Researcher: The target is a DUF4325 domain-containing protein from an unclassified Rhizobium: MVKKISILDITGTPIWVSAADGQKVFDAISAALLAGEKVTLSFKGRERVITAFLNVVIGQLYAGRIPEEALANDLTYVDLGDGDQAKIDLVVENAKRYFAARTPAIS

The starting binder is an antibody Fv: VH: QVQLKQSGPGLVQPSQSLSITCTVSGFPLSLGDSHWVRQSPGKGLEWLGVIDDDGDTAYNTPFTSRLSINKDNSKSQVFFKMNSLQSNDTAIYYCARPKNIFEHGIKYWGQGTLVTVSA VL: DILLTQSPVILSVSPGERVSFSCRASQSIDSYLHWYQQRTNGSPRLLIKYANQLADGIPSRFSGSGSGTDFTLSINSVESEDIADYYCQQSYDMPYTFGAGTKLELK

Predicted structure:
């Protein structure tokens, strides 16, 4: 089953800067992924977004609660505007690096 | 370690522009947010805006028409510009940054720039 | 905008006493509340992040509690170096907002 989540429908604004709005989107994504659903996250209607918002929405997904294979295979981004994919990639890479640094390596 | 160094104090005439440069060391400017906060006797601590790691901004609503935040990653500098200053804009202006991309608590603060708008 | 109301305006205590600072939010902000100390002529100093987490380098006599709308900063044994103004700040939504502060002074 594929669940489409519209960021705009949850935030009610094309200006994506609020942690409160980001948390609502994160909660919807995480609940669906933990239920075993595939998620399509739509960026339609975005006029502005900052990485602080996407850290709440997307970056937090990598904190370890959600299986890595679900994040890799079951989460897809659609309706991206100019620069959105690059910003998502930056957020995901920085989140993965941050959470990996919390695990000691023994060689 | 991380240091935020601001350009010095300023005396500004009414209706003119304010510019402050924040030079960041010990932390990549391209990684994470840079905030601006001012402090005045009348309004206390007041968040003005933010520029993120790839240059997008968000401003507090009263300042949207006259505030511009920019940065130059190669110089490790954040630039604050505010137009049309009035006497109630007299304040200490701070640049400030969280410790990392996930923390909202603002760990690193500049020394502050006292800006006086003459009456 | 989310209003943060701090009380009291001034706290006067003797060295060694326990003191508590109150911050009340105009709506639930979950745990997105941070506490700062500001000494005369100094920049704000982060004490407590996310309501109850001690920031790096902050003495263990400082602690924070609360969630939702009611938050407390405590110093379990006041020292002379603690003479300062104390501010709460929310990051639940932009614009970030600060309380008006509580002044701590020695009797």

Where does it sit?

Modeller: Across helical patches around target Ala19–Asp27, Thr51–Gln60 and Lys87–Arg102, and loops carrying Val17 and Ile50. Every structure and binding effect here is computed rather than measured. H: and L: mark the binder's heavy and light chains, each numbered sequentially; unprefixed residues are the target's.

Researcher: H:Asp56, in CDR-H2, forms a salt bridge with Lys87. Would you expect H:D56K to destabilise the complex?

Modeller: Yes, severely, according to the prediction. No reliable pose emerges, but swapping attraction for repulsion beside Lys87 is a plausible cause.

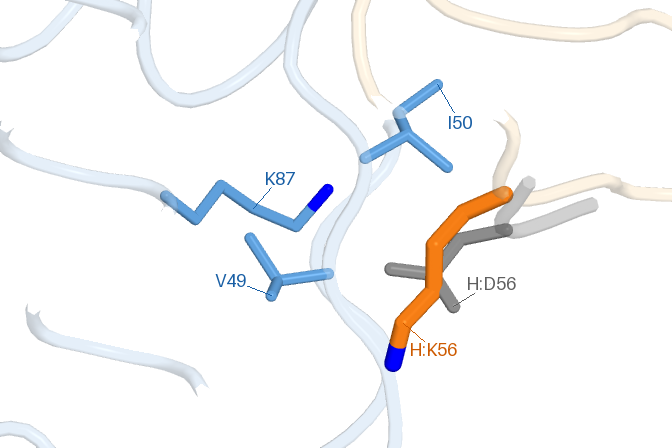
H:D56K near Val49, Ile50 and Lys87, with the old side chain gray, the new one orange and target residues blue. Here and below, any dashes link polar atoms that lie close in one sampled model; only those that persist from model to model count as bonds in the text.

Researcher: H:Ile101, in CDR-H3, rests against Asn94 and hydrogen-bonds to Asn55 through its backbone. True or false: H:I101V would boost affinity.

Modeller: False; predicted affinity stays about level. The smaller valine loses Asn94 but keeps the backbone bond, suggesting that this packing is dispensable.

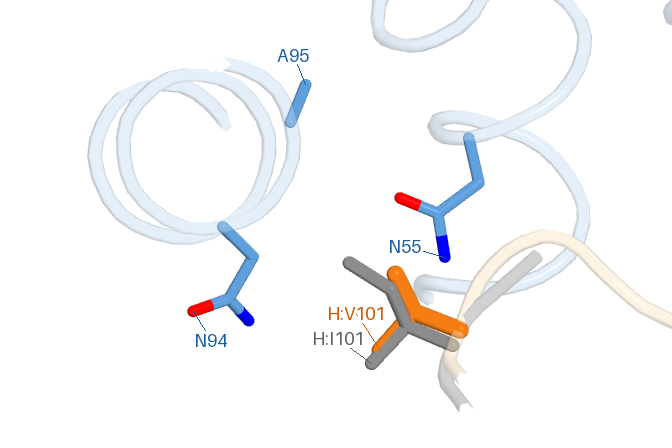
H:I101V near Asn55, Asn94 and Ala95.

Researcher: H:Pro28, in CDR-H1, has no lasting target contact. Is binding preserved, improved or reduced following H:P28S?

Modeller: Improved, in the model, making this variant the current lead. Serine makes no lasting contact either, so any explanation is indirect; removing proline may relax the loop.

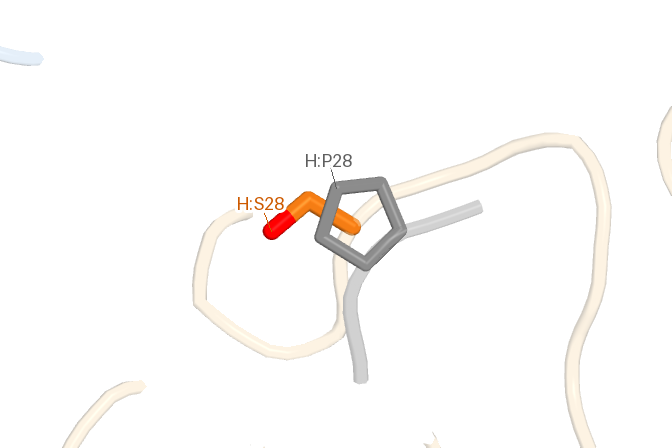
H:P28S, with no target residue close enough to show.

Researcher: L:Tyr92, in CDR-L3, packs against Ala20 and has a backbone hydrogen bond to Ser18. Does L:Y92D weaken the interaction?

Modeller: Yes, it is predicted to. The bond survives, but Ala20 packing goes, as does H:Asp52's packing against Ile50. A short, charged side chain probably covers alanine poorly.

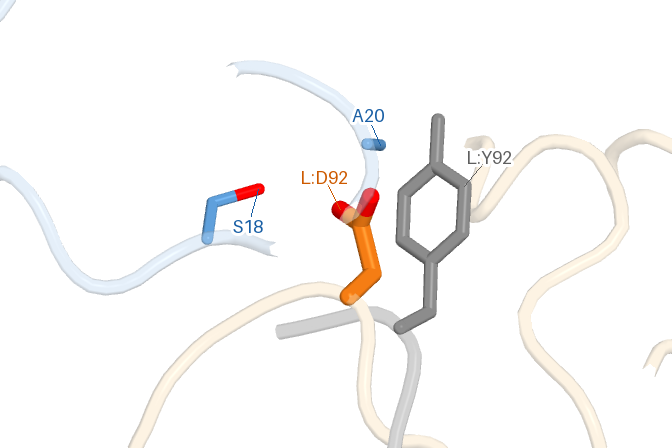
L:Y92D near Ser18 and Ala20.

Researcher: Would you expect L:Y92K, replacing the same tyrosine, to destabilise the complex?

Modeller: Yes, it is likely destabilised. Lysine keeps both contacts but may repel nearby Lys24. Heavy-chain contacts also rearrange, gaining hydrogen bonds but losing H:Asp52's salt bridge to Lys87.

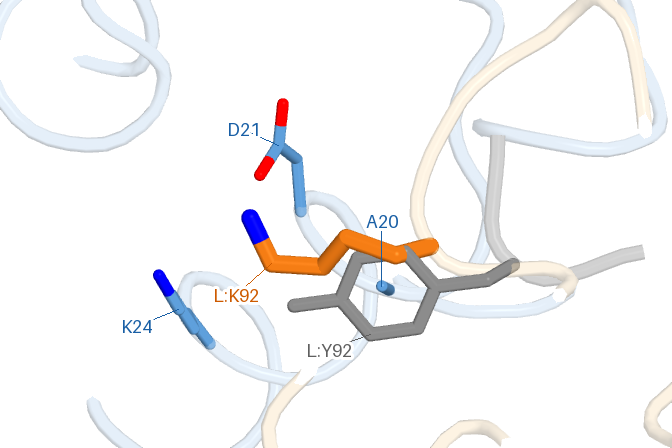
L:Y92K near Ala20, Asp21 and Lys24.

Researcher: L:Met94, in CDR-L3, touches Val17 and Ile50. True or false: L:M94I would boost affinity.

Modeller: False; predicted affinity falls. Isoleucine retains only Val17, perhaps because its branched side chain lacks methionine's reach.

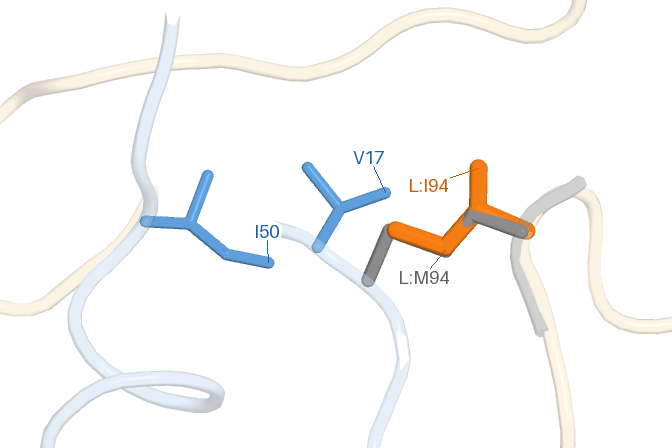
L:M94I near Val17 and Ile50.

Researcher: H:Thr57 grazes Arg48, and L:Tyr32 touches Ala19. H:Phe102, in CDR-H3, nestles among Asn55, Gly59, Gln60, Ala95, Tyr98 and Phe99. Is binding preserved, improved or reduced following H:T57W + H:F102W + L:Y32R?

Modeller: Reduced, by the prediction. H:Trp57 packs and hydrogen-bonds with Arg48, H:Trp102 trades Gln60 for Asn94, and L:Arg32 keeps Ala19. Neighbouring residues lose packing against Leu90, Asn94 and Tyr98. Added bulk may displace the loops, but no single substitution can be blamed.

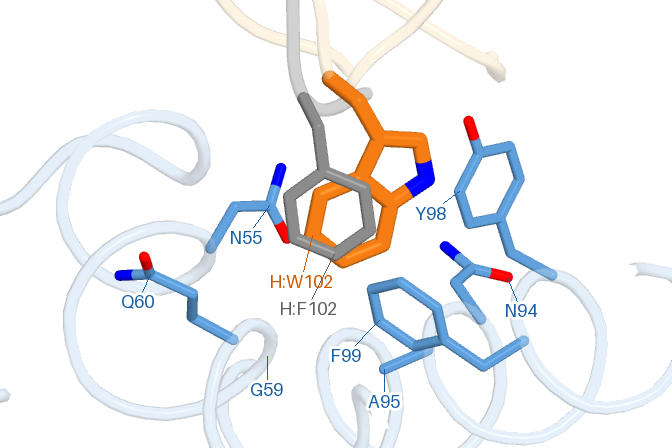
H:F102W near Asn55, Gly59, Ala95, Tyr98 and Phe99.

Researcher: In the current lead, H:Ile101 packs against Asn55 and Asn94, with its backbone bond to Asn55. Does H:I101L weaken the interaction?

Modeller: Yes, the modelled interaction weakens. Leucine keeps the bond but packs against Thr51 and Leu90, while H:Asp52 and H:Asp54 lose their packing there. Since valine is tolerated, leucine's different branching may be crowding CDR-H2.

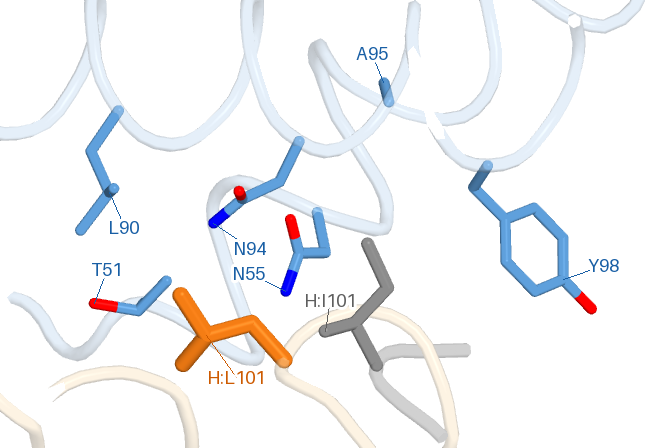
H:I101L near Thr51, Asn55, Leu90 and Asn94.

Researcher: Back to H:Asp56 and its salt bridge with Lys87. Would you expect H:D56S to destabilise the complex?

Modeller: Yes, probably, though less than lysine does. Serine still hydrogen-bonds to Lys87, so the negative charge itself seems to matter.

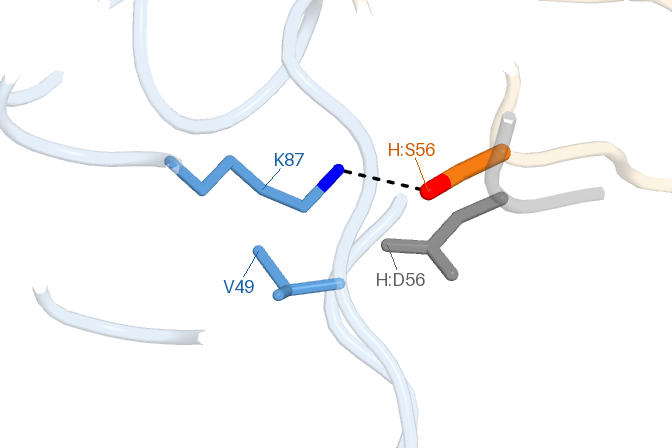
H:D56S near Val49 and Lys87.

Researcher: H:Phe102 occupies that pocket between the Asn55 and Tyr98 helices. True or false: H:F102M would boost affinity.

Modeller: True; predicted affinity rises sharply, and this becomes the current lead. Methionine keeps every pocket contact except Gln60. H:Asn100 gains a hydrogen bond to Asn94 and H:Glu103 one to Tyr98, although H:Asp53 loses Thr51. A flexible hydrophobic chain may let the whole loop settle better.

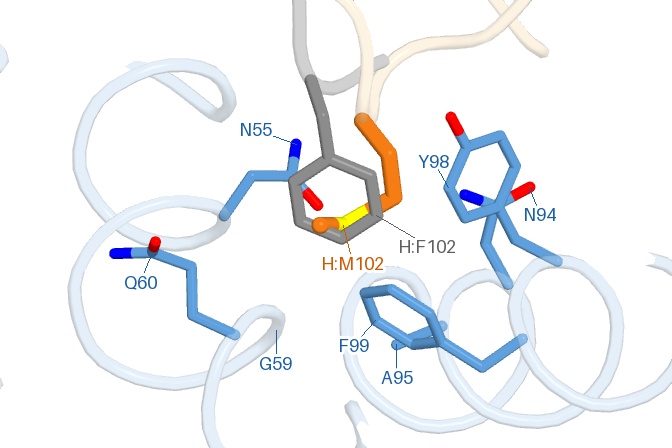
H:F102M near Asn55, Gly59, Ala95, Tyr98 and Phe99.

Researcher: H:His104, in CDR-H3, only brushes Ala19, Ala52 and Val56. Is binding preserved, improved or reduced following H:H104A?

Modeller: Roughly preserved, the model says, so histidine stays. Alanine makes no persistent contact, implying that those glancing touches contribute little.

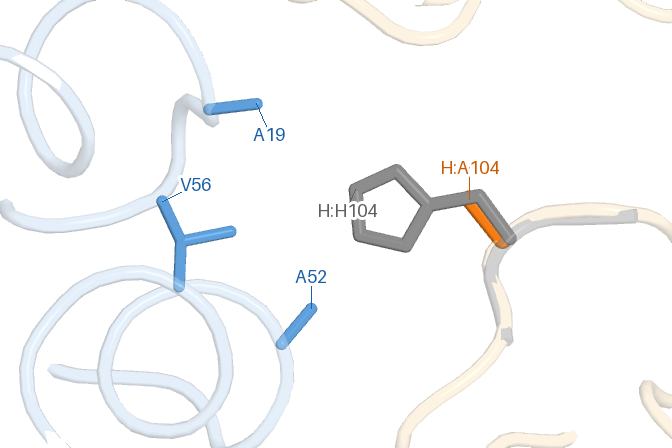
H:H104A near Ala19, Ala52 and Val56.

Researcher: H:Asp53 touches Leu90, and L:Asp30 skims Gln23. H:Ile101 now packs against Thr51, Asn55 and Asn94, retaining its backbone bond. Does H:D53P + H:I101M + L:D30R weaken the interaction?

Modeller: No, it is predicted to tighten, and all three enter the current lead. H:Pro53 packs against Thr51 and Leu90. H:Met101 keeps the bond and contacts Asn55, Leu90 and Asn94. L:Arg30 lies against Gln23 and forms a salt bridge with Asp27. Nonpolar cover for Leu90 and the new charge pair could both help, but their shares are unknown.

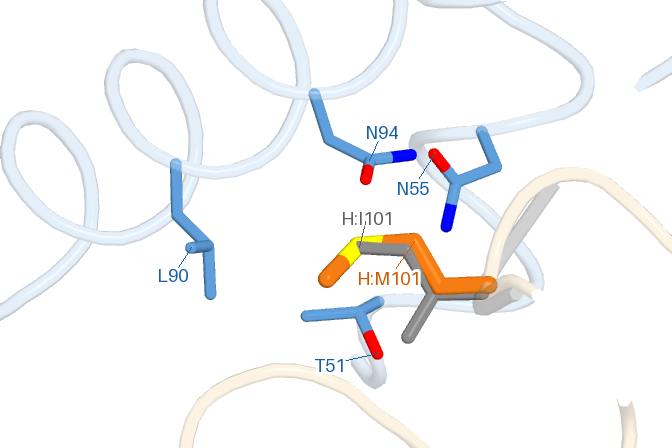
H:I101M near Thr51, Asn55, Leu90 and Asn94.

Researcher: H:Asn100 hydrogen-bonds to Asn94 and leans on Tyr98. Would you expect H:N100D to destabilise the complex?

Modeller: No, stability likely stays about the same, and asparagine remains. Aspartate keeps both contacts, presumably because it has a similar shape and also accepts hydrogen bonds.

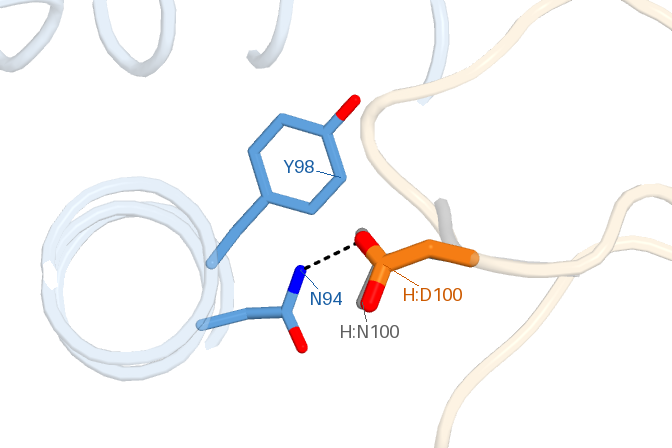
H:N100D near Asn94 and Tyr98.

Researcher: L:Tyr92 now packs against Ala19 and Ala20, with backbone-to-backbone hydrogen bonds to both. True or false: L:Y92R would boost affinity.

Modeller: False; computed affinity drops steeply. The backbone bonds persist, but Ala19 packing goes, along with L:Asp93's contact with Ala20 and H:Asn100's bond to Asn94. Taken with aspartate and lysine, this suggests the alanine patch prefers an uncharged ring.

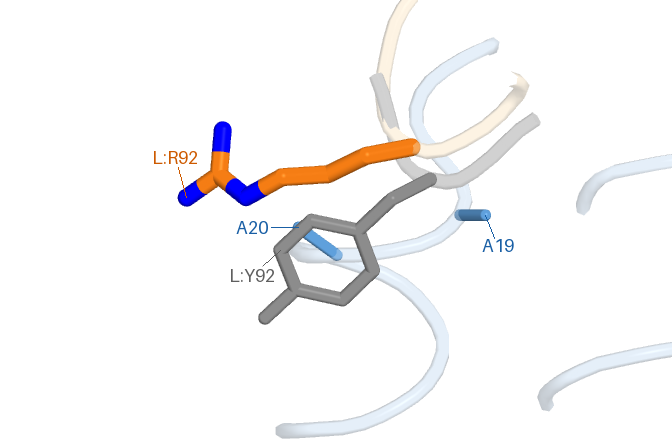
L:Y92R near Ala19 and Ala20.

Researcher: H:Leu31, in CDR-H1, just reaches Leu90. Is binding preserved, improved or reduced following H:L31I?

Modeller: Predicted binding is essentially preserved, so leucine stays. Isoleucine's contact is equally faint, and shape probably matters little at this edge.

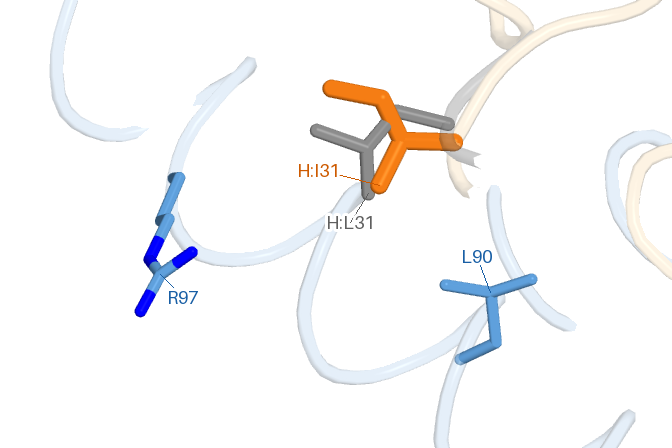
H:L31I near Leu90 and Arg97.

Researcher: H:Asp52 packs against Ile50 and Thr51, hydrogen-bonds to Thr51's backbone and forms a salt bridge with Lys87. Does H:D52S weaken the interaction?

Modeller: Yes, in the prediction. Serine keeps only Ile50. H:Asp33 picks up bonds to the backbone of Thr51 and Ala52, but apparently cannot make up for the lost contacts.

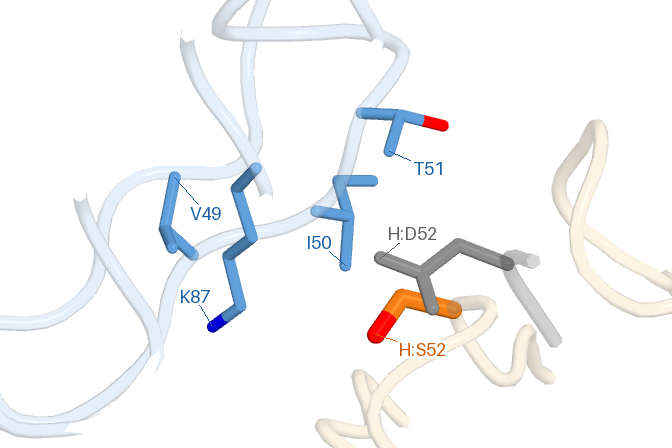
H:D52S near Ile50, Thr51 and Lys87.

Researcher: Which design comes out best overall?

Modeller: The one carrying H:P28S + H:D53P + H:I101M + H:F102M + L:D30R. It is predicted to bind far better than the start, with a confidently modelled interface.

Its sequence is: VH: QVQLKQSGPGLVQPSQSLSITCTVSGFSLSLGDSHWVRQSPGKGLEWLGVIDPDGDTAYNTPFTSRLSINKDNSKSQVFFKMNSLQSNDTAIYYCARPKNMMEHGIKYWGQGTLVTVSA VL: DILLTQSPVILSVSPGERVSFSCRASQSIRSYLHWYQQRTNGSPRLLIKYANQLADGIPSRFSGSGSGTDFTLSINSVESEDIADYYCQQSYDMPYTFGAGTKLELK

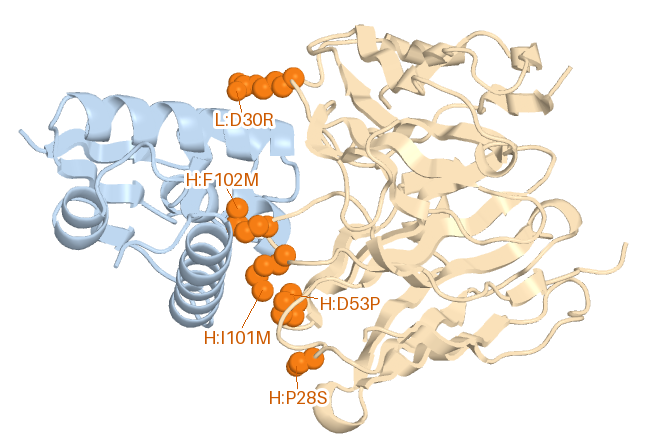
The whole final complex, with the target pale blue, the binder pale orange and side chains that differ from the start as orange spheres.

Researcher: What does this target want from a binder?

Modeller: The predictions favor acidic side chains around Lys87, supplied by H:Asp52, H:Asp54 and H:Asp56. They favor flexible, hydrophobic H:Met102 in the pocket by Gly59, Ala95, Tyr98 and Phe99, with neighbours hydrogen-bonding to Asn55, Asn94 and Tyr98. On the light chain, they favor aromatic L:Tyr92 over Ala19 and Ala20, and unbranched L:Met94 beside Val17.

H:Ser28 helps without a lasting contact. H:Pro53 and H:Met101 against Leu90, and L:Arg30 opposite Asp27, are supported only as a group. H:31, H:100 and H:104 tolerate the substitutions tried.

The predictions argue against removing the negative charge at H:52 or H:56, and against leucine at H:101, isoleucine at L:94 and the combination with two tryptophans. Above all, avoid a positive charge at H:56 and charged replacements for L:Tyr92.